Student: The binder covers a surface of strands, loops and a helical stretch on a mobile element protein from Lactiplantibacillus plantarum.

The target sequence is: MFQDHSTKVLLQIKDPNITDLVVQGATNGSLQVLAKLTYPVTVCARCGKRSMVKDGFKTVHIRIPRISERVTILNLKKQRFICKNCGKSSLTTTTLVKNIIKYLKTVCMPLIYH

The starting design, a 67-residue minibinder, is: SNAMAERVAEMVINRLKQIGRFDDFAIYQAMDEMIARVGLDGLSKGKLNELQDFVADYVEQWIVQNQ

Structure prediction before any mutation:
């Protein structure tokens, strides 16, 4: 009796603001990396007030360098914020994505085949 | 329709490169400036949100690839 197998890999990273980290294969041969980003935003970039509150999430799709010679797409669920003073929104920061990429290369490289 | 949004995103990238900052604060300030410069700050709230989301995503993708 044959059963289908999942290709999902759950990973743990030492950053409480990066959670739900999963690496999985896609049917087109690419890798999908899913993560949730919750870095706080407290000061509004537009009005300068400390008035940002959480306002749901937005998923973004970022092409990152190949892992295991496979096209790799990072699907980030990013915490959204809205300013209670001016009403304008923003997302949690982008620049910390490099930590995710570095971590993935470290933990995924030992399993690499050409 | 996406051509104007891509143009705004490229303008934001050029501004960030000019000032040497790529943090969220700089991104959203530059985005407001460039949207106003091209005359799109009068869009409805919904269309403005869609534009801002597209530009932020485009700029984020560029930062990941180039910085």

What does that surface offer?

Tutor: Basic side chains, including Arg46, Arg80 and Lys88, and a hydrophobic patch around Ile62. The binder meets them with its second and third helices. Each step makes substitutions in the current lead, the best binder so far. All structures and outcomes here are computed predictions, untested by experiment.

Student: Binder Phe22 grazes target Thr95, while Asp32 forms salt bridges with target Arg46 and Lys88. Do F22L and D32N leave binding unchanged?

Tutor: No, predicted binding goes down. The variant cannot be placed reliably. Losing the negative charge may matter, but the two substitutions cannot be separated.

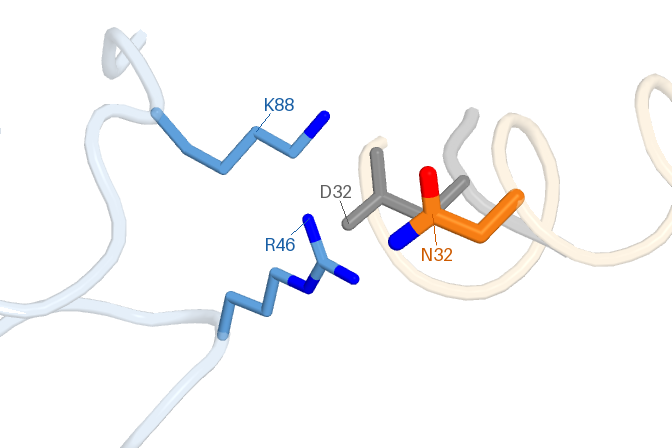
D32N beside target Arg46 and Lys88, with the old side chain gray, the new one orange and target residues blue. Throughout, dashed lines are the polar contacts of just the one model drawn; only those that persist from model to model count as bonds in the text.

Student: Val64, on the binder's third helix, rests against target Ile62 and Ile64. Would V64L be preferred?

Tutor: No; neither is predicted to bind better. Leucine touches target Ile62, Val97 and Lys98, apparently trading one adequate fit for another.

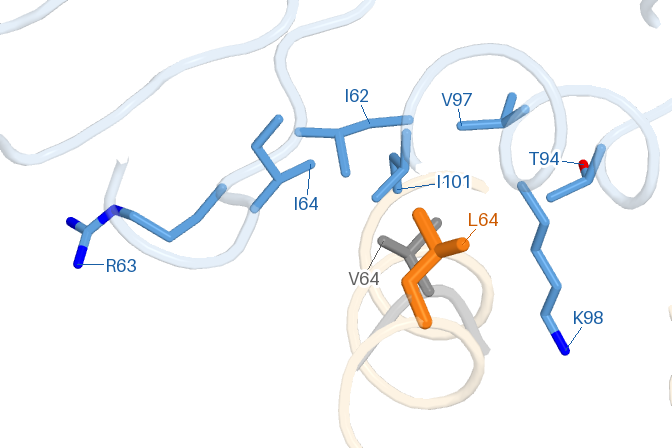
V64L among target Ile62, Ile64, Val97 and Lys98.

Student: On the binder's second helix, Phe25 touches target Val43 and Ala45, Met31 brushes target Arg46, and Asp32 holds its salt bridges. What is the impact of F25M, M31V and D32M?

Tutor: Computed binding strength decreases, and no dependable pose emerges. Removing Asp32 is again a suspect, though not an isolated one.

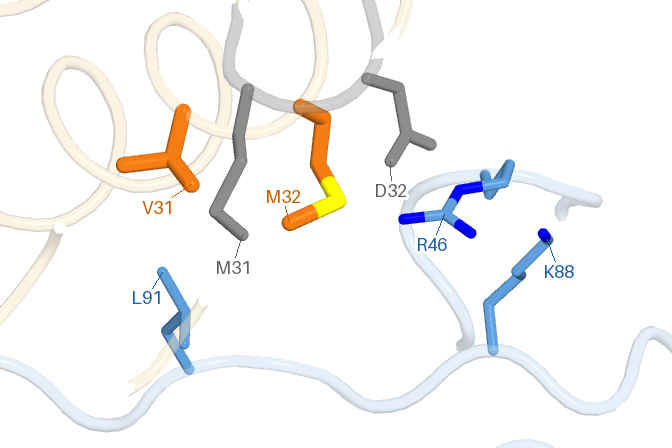
D32M and M31V near target Arg46, Lys88 and Leu91.

Student: Binder Phe25 lies against target Val43 and Ala45, and the backbone of Gln67 hydrogen-bonds to target Lys98. Do F25Y and Q67M leave binding unchanged?

Tutor: Yes, essentially, in the prediction. Tyrosine still touches target Ala45, and methionine keeps the backbone bond, which probably needs no particular side chain.

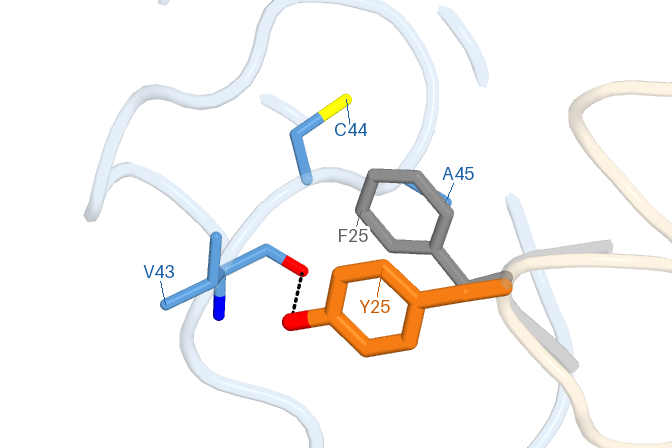
F25Y beside target Val43, Cys44 and Ala45.

Student: Gln52, on the binder's third helix, scarcely reaches target Arg46. Would Q52E be preferred?

Tutor: Yes, it is predicted to bind far better and becomes the current lead. Glutamate forms salt bridges with target Arg46 and Lys88. It is about the size of glutamine, so charge likely explains the gain.

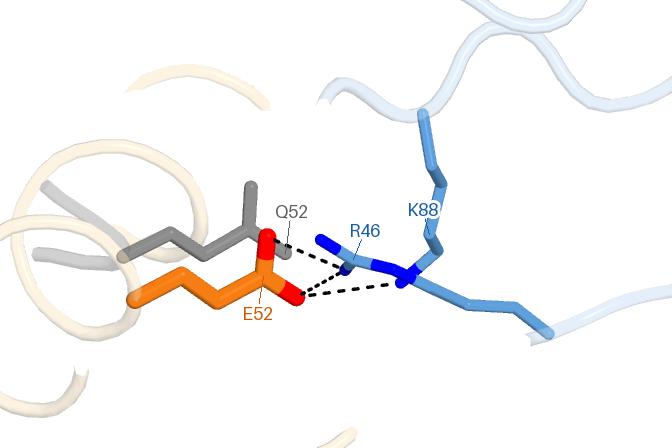
Q52E with target Arg46 and Lys88.

Student: Binder Tyr28 leans on target Arg46 and Ser90 and hydrogen-bonds to the target's Leu91 backbone. What does Y28K do?

Tutor: Modelled binding strength decreases. Lysine touches target Ala45 instead, the binder shifts, and its Phe25 and Gln29 lose their packing. The ring probably helps seat the second helix.

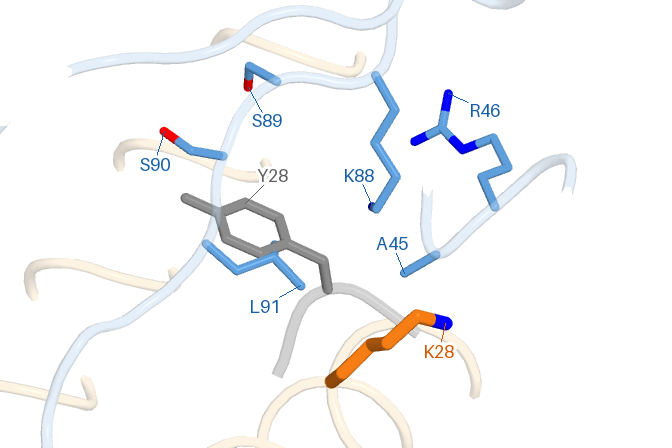
Y28K among target Ala45, Arg46, Ser90 and Leu91.

Student: In the current lead, Phe25 covers target Val43, Cys44 and Ala45. Does F25I leave binding unchanged?

Tutor: Yes, predicted binding is about the same. Isoleucine reaches only target Ala45, suggesting that the ring's wider coverage adds little.

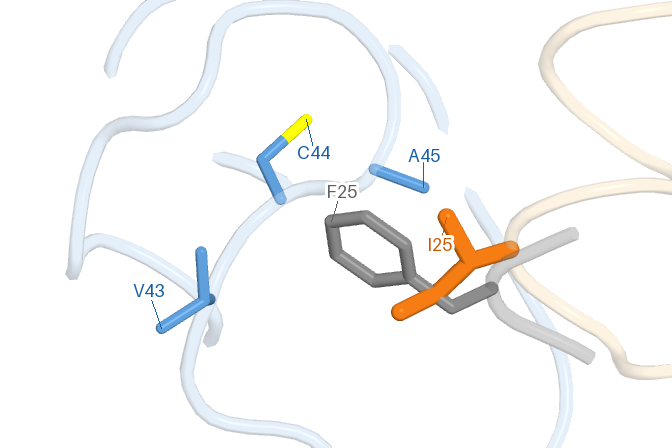
F25I beside target Val43, Cys44 and Ala45.

Student: Binder Asp23, in a loop, skims target Thr95, and Phe25 has those same three contacts. Would D23V with F25D be preferred?

Tutor: No, the current lead is expected to bind better. Val23 stays peripheral, Asp25 hardly meets target Ala45, and binder Glu52 loses its bridge to target Lys88. That indirect loss may contribute.

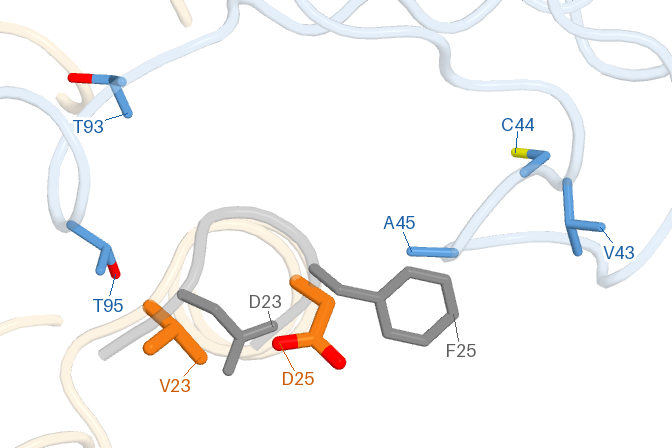
F25D and D23V near target Val43, Ala45 and Thr95.

Student: Binder Val64 now sits against target Ile62, Ile64 and Val97. How does V64F affect binding?

Tutor: Predicted strength decreases, although phenylalanine keeps those partners and adds target Leu74, Thr94 and Ile101. The contacts do not explain this; perhaps the ring is too bulky to fit comfortably.

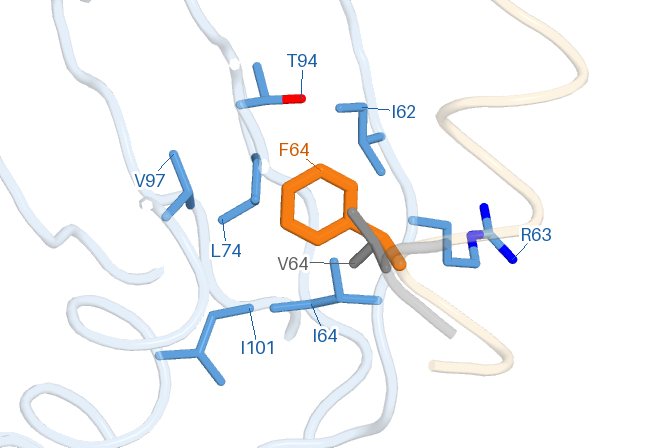
V64F among target Ile62, Ile64, Leu74, Val97 and Ile101.

Student: Binder Asp24 and Gln65 hydrogen-bond to the target backbone at Thr93 and Arg63 respectively, and Gln29 touches target Ala45. Do D24S, Q29I and Q65I leave binding unchanged?

Tutor: No, computed binding goes down. Ser24 and Ile29 retain the packing, but both backbone bonds disappear, which could account for the decline.

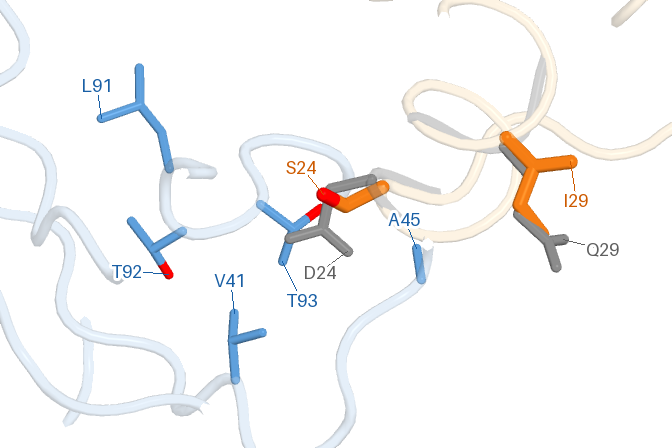
D24S and Q29I near target Ala45 and Thr93.

Student: Binder Phe25 still covers target Val43 through Ala45, and Gln65 bonds to the target's Arg63 backbone. Would F25K with Q65D be preferred?

Tutor: Yes, it is predicted to bind better, and both substitutions carry forward. Lys25 touches target Ala45, while Asp65 only grazes target Arg63. Elsewhere, binder Asp24 gains packing against target Thr94, and Val64 against target Ile101, but other contacts vanish, leaving the cause unclear.

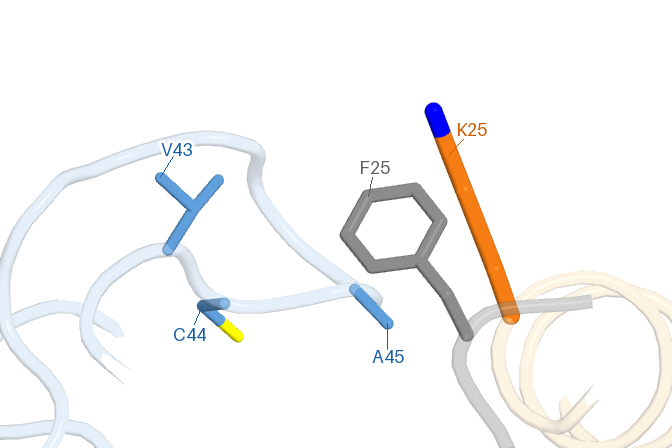
F25K beside target Val43, Cys44 and Ala45.

Student: Binder Glu52 pairs with target Arg46 and Lys88. What is the impact of E52L?

Tutor: Predicted binding strength decreases sharply, and the binder's placement becomes uncertain. Leucine cannot form salt bridges, which again points to the importance of negative charge here.

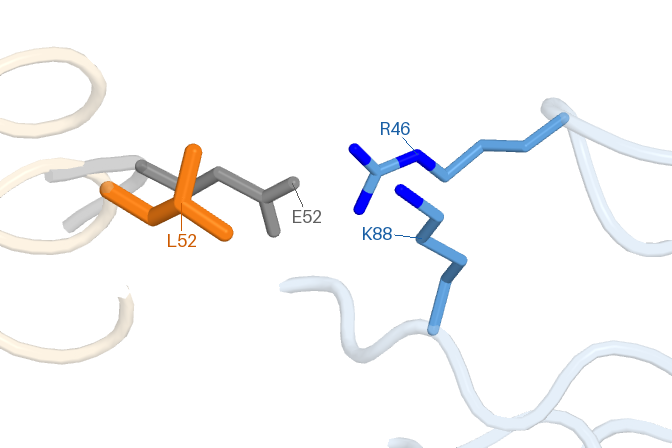
E52L, laid onto the earlier design's pose, with target Arg46 and Lys88.

Student: Binder Tyr28 contacts target Arg46, Ser90 and Leu91, Asp53 bridges target Lys58 and Arg80, and Val64 meets target Ile62 and Ile101. Do Y28Q, D53Y and V64D leave binding unchanged?

Tutor: No, modelled binding goes far down. The binder moves, with Gln28 against target Leu91 and Asp64 making little contact. Tyr53 lies on target Arg80 and Ser89 and bonds to the target's Phe81 backbone. Losing the original ring, salt bridges and hydrophobic packing could each hurt.

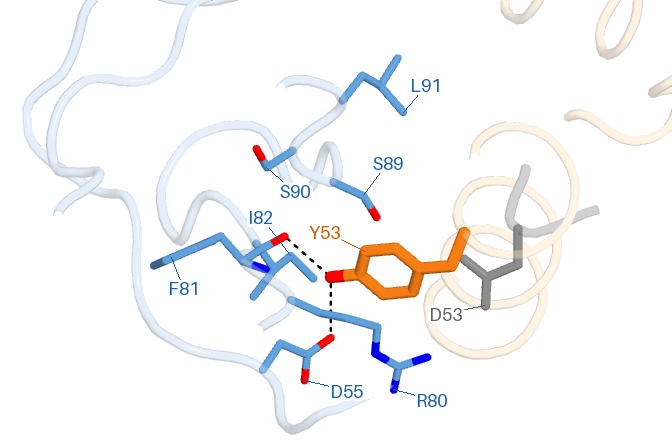
D53Y near target Arg80, Phe81 and Ser89.

Student: Binder Lys47 has no lasting target contact, and Gln67 now just brushes target Lys98. Would K47E with Q67L be preferred?

Tutor: No; neither design is expected to bind better. Glu47 finds no steady partner, and Leu67 bonds through its backbone to target Lys98. Both positions seem peripheral.

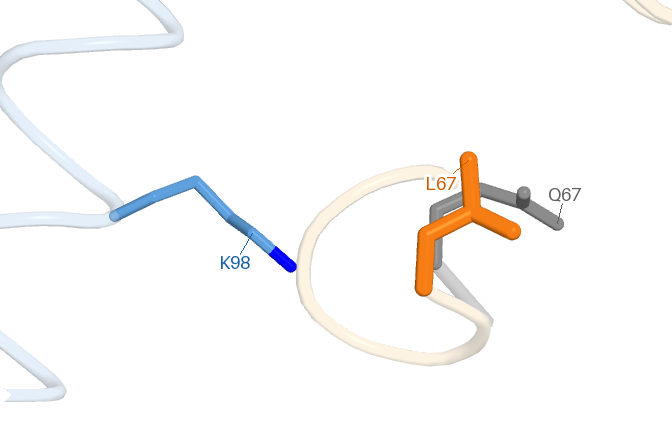
Q67L beside target Lys98.

Student: Binder Asn49 skims target Ser89, Glu60 touches target Ile62 and pairs with target Lys78, and Trp62 lacks a consistent target partner. What do N49Q, E60Q and W62Y do?

Tutor: Predicted binding strength increases, and all three join the current lead. Gln49 hydrogen-bonds to target Arg80 and Ser89. Gln60 hydrogen-bonds to target Lys78 and nestles against target Ile62, Thr94 and Val97, while Tyr62 remains unengaged. Longer reach at 49 and broader packing at 60 may outweigh the salt bridges lost to target Lys58 and Lys78, but no single substitution can be credited.

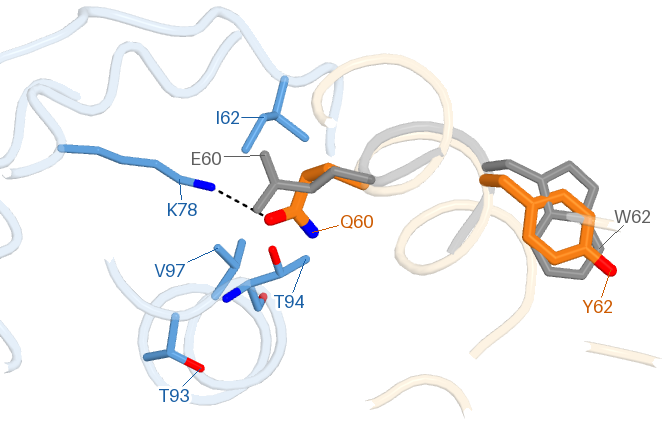
E60Q and W62Y with target Ile62, Lys78, Thr94 and Val97.

Student: Binder Asp24 hydrogen-bonds to target Thr93 and Thr94, Tyr28 holds target Arg46, Ser90 and Leu91, and Asp53 touches target Lys58 and bridges target Arg80. Do D24V, Y28Q and D53E leave binding unchanged?

Tutor: No, computed binding drops steeply. Val24 and Gln28 merely touch target Thr93 and Leu91 respectively. Glu53 bridges target Lys58 and Arg80, apparently too little to offset the missing hydrogen bonds and ring.

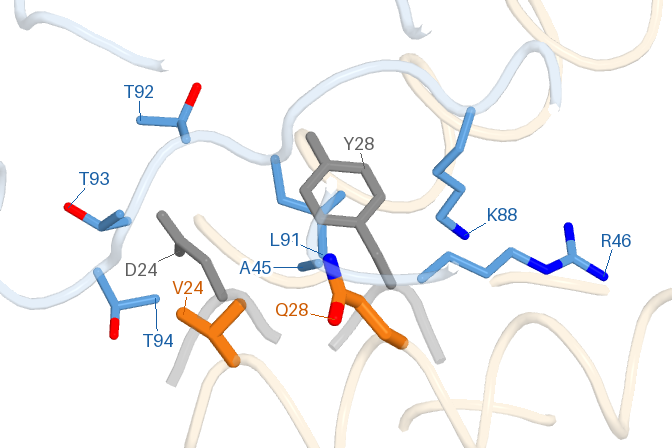
D24V and Y28Q near target Arg46, Leu91, Thr93 and Thr94.

Student: With binder Tyr28 making those same contacts, would Y28E alone be preferred?

Tutor: No, the current lead is predicted to bind better. Glutamate bridges target Arg46 and keeps the backbone bond to target Leu91, but loses target Ser90, and neighbouring binder residues lose contacts too. Charge seems a poor replacement for the ring's shape.

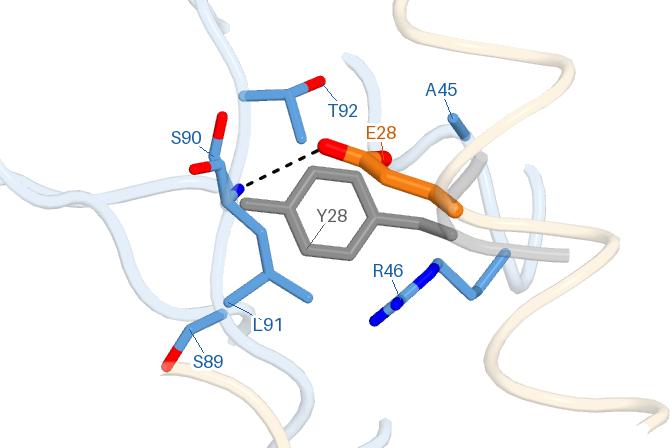
Y28E among target Arg46, Ser90 and Leu91.

Student: Which design ranks highest overall?

Tutor: The one carrying F25K, N49Q, Q52E, E60Q, W62Y and Q65D. It has a confidently modelled interface and is predicted to bind far better than the start.

Its sequence is: SNAMAERVAEMVINRLKQIGRFDDKAIYQAMDEMIARVGLDGLSKGKLQELEDFVADYVQQYIVDNQ

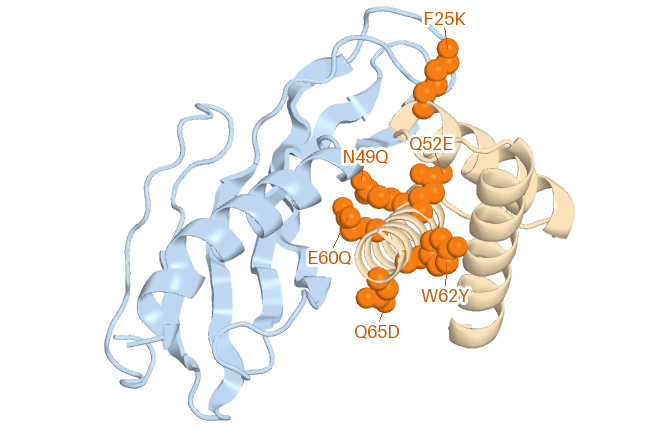
The whole final complex, with the target pale blue, the binder pale orange and side chains that differ from the start as orange spheres.

Student: What does this target want from a binder?

Tutor: The predictions most clearly favor glutamate at binder position 52, facing target Arg46 and Lys88, and tyrosine at 28, against target Arg46, Ser90 and Leu91. At 64, they favor a modest aliphatic side chain, valine or leucine, beside target Ile62.

With less certainty, because the substitutions come in groups, they favor binder Asp32 by the same basic pair, Asp24 for hydrogen bonds to target Thr93 and Thr94, and glutamines at 49 and 60. Binder positions 25, 47 and 67 allow some variety. The predictions argue against removing the charge at 52, placing a bulky ring at 64, or trading Tyr28 for a charged residue, even one that adds a salt bridge.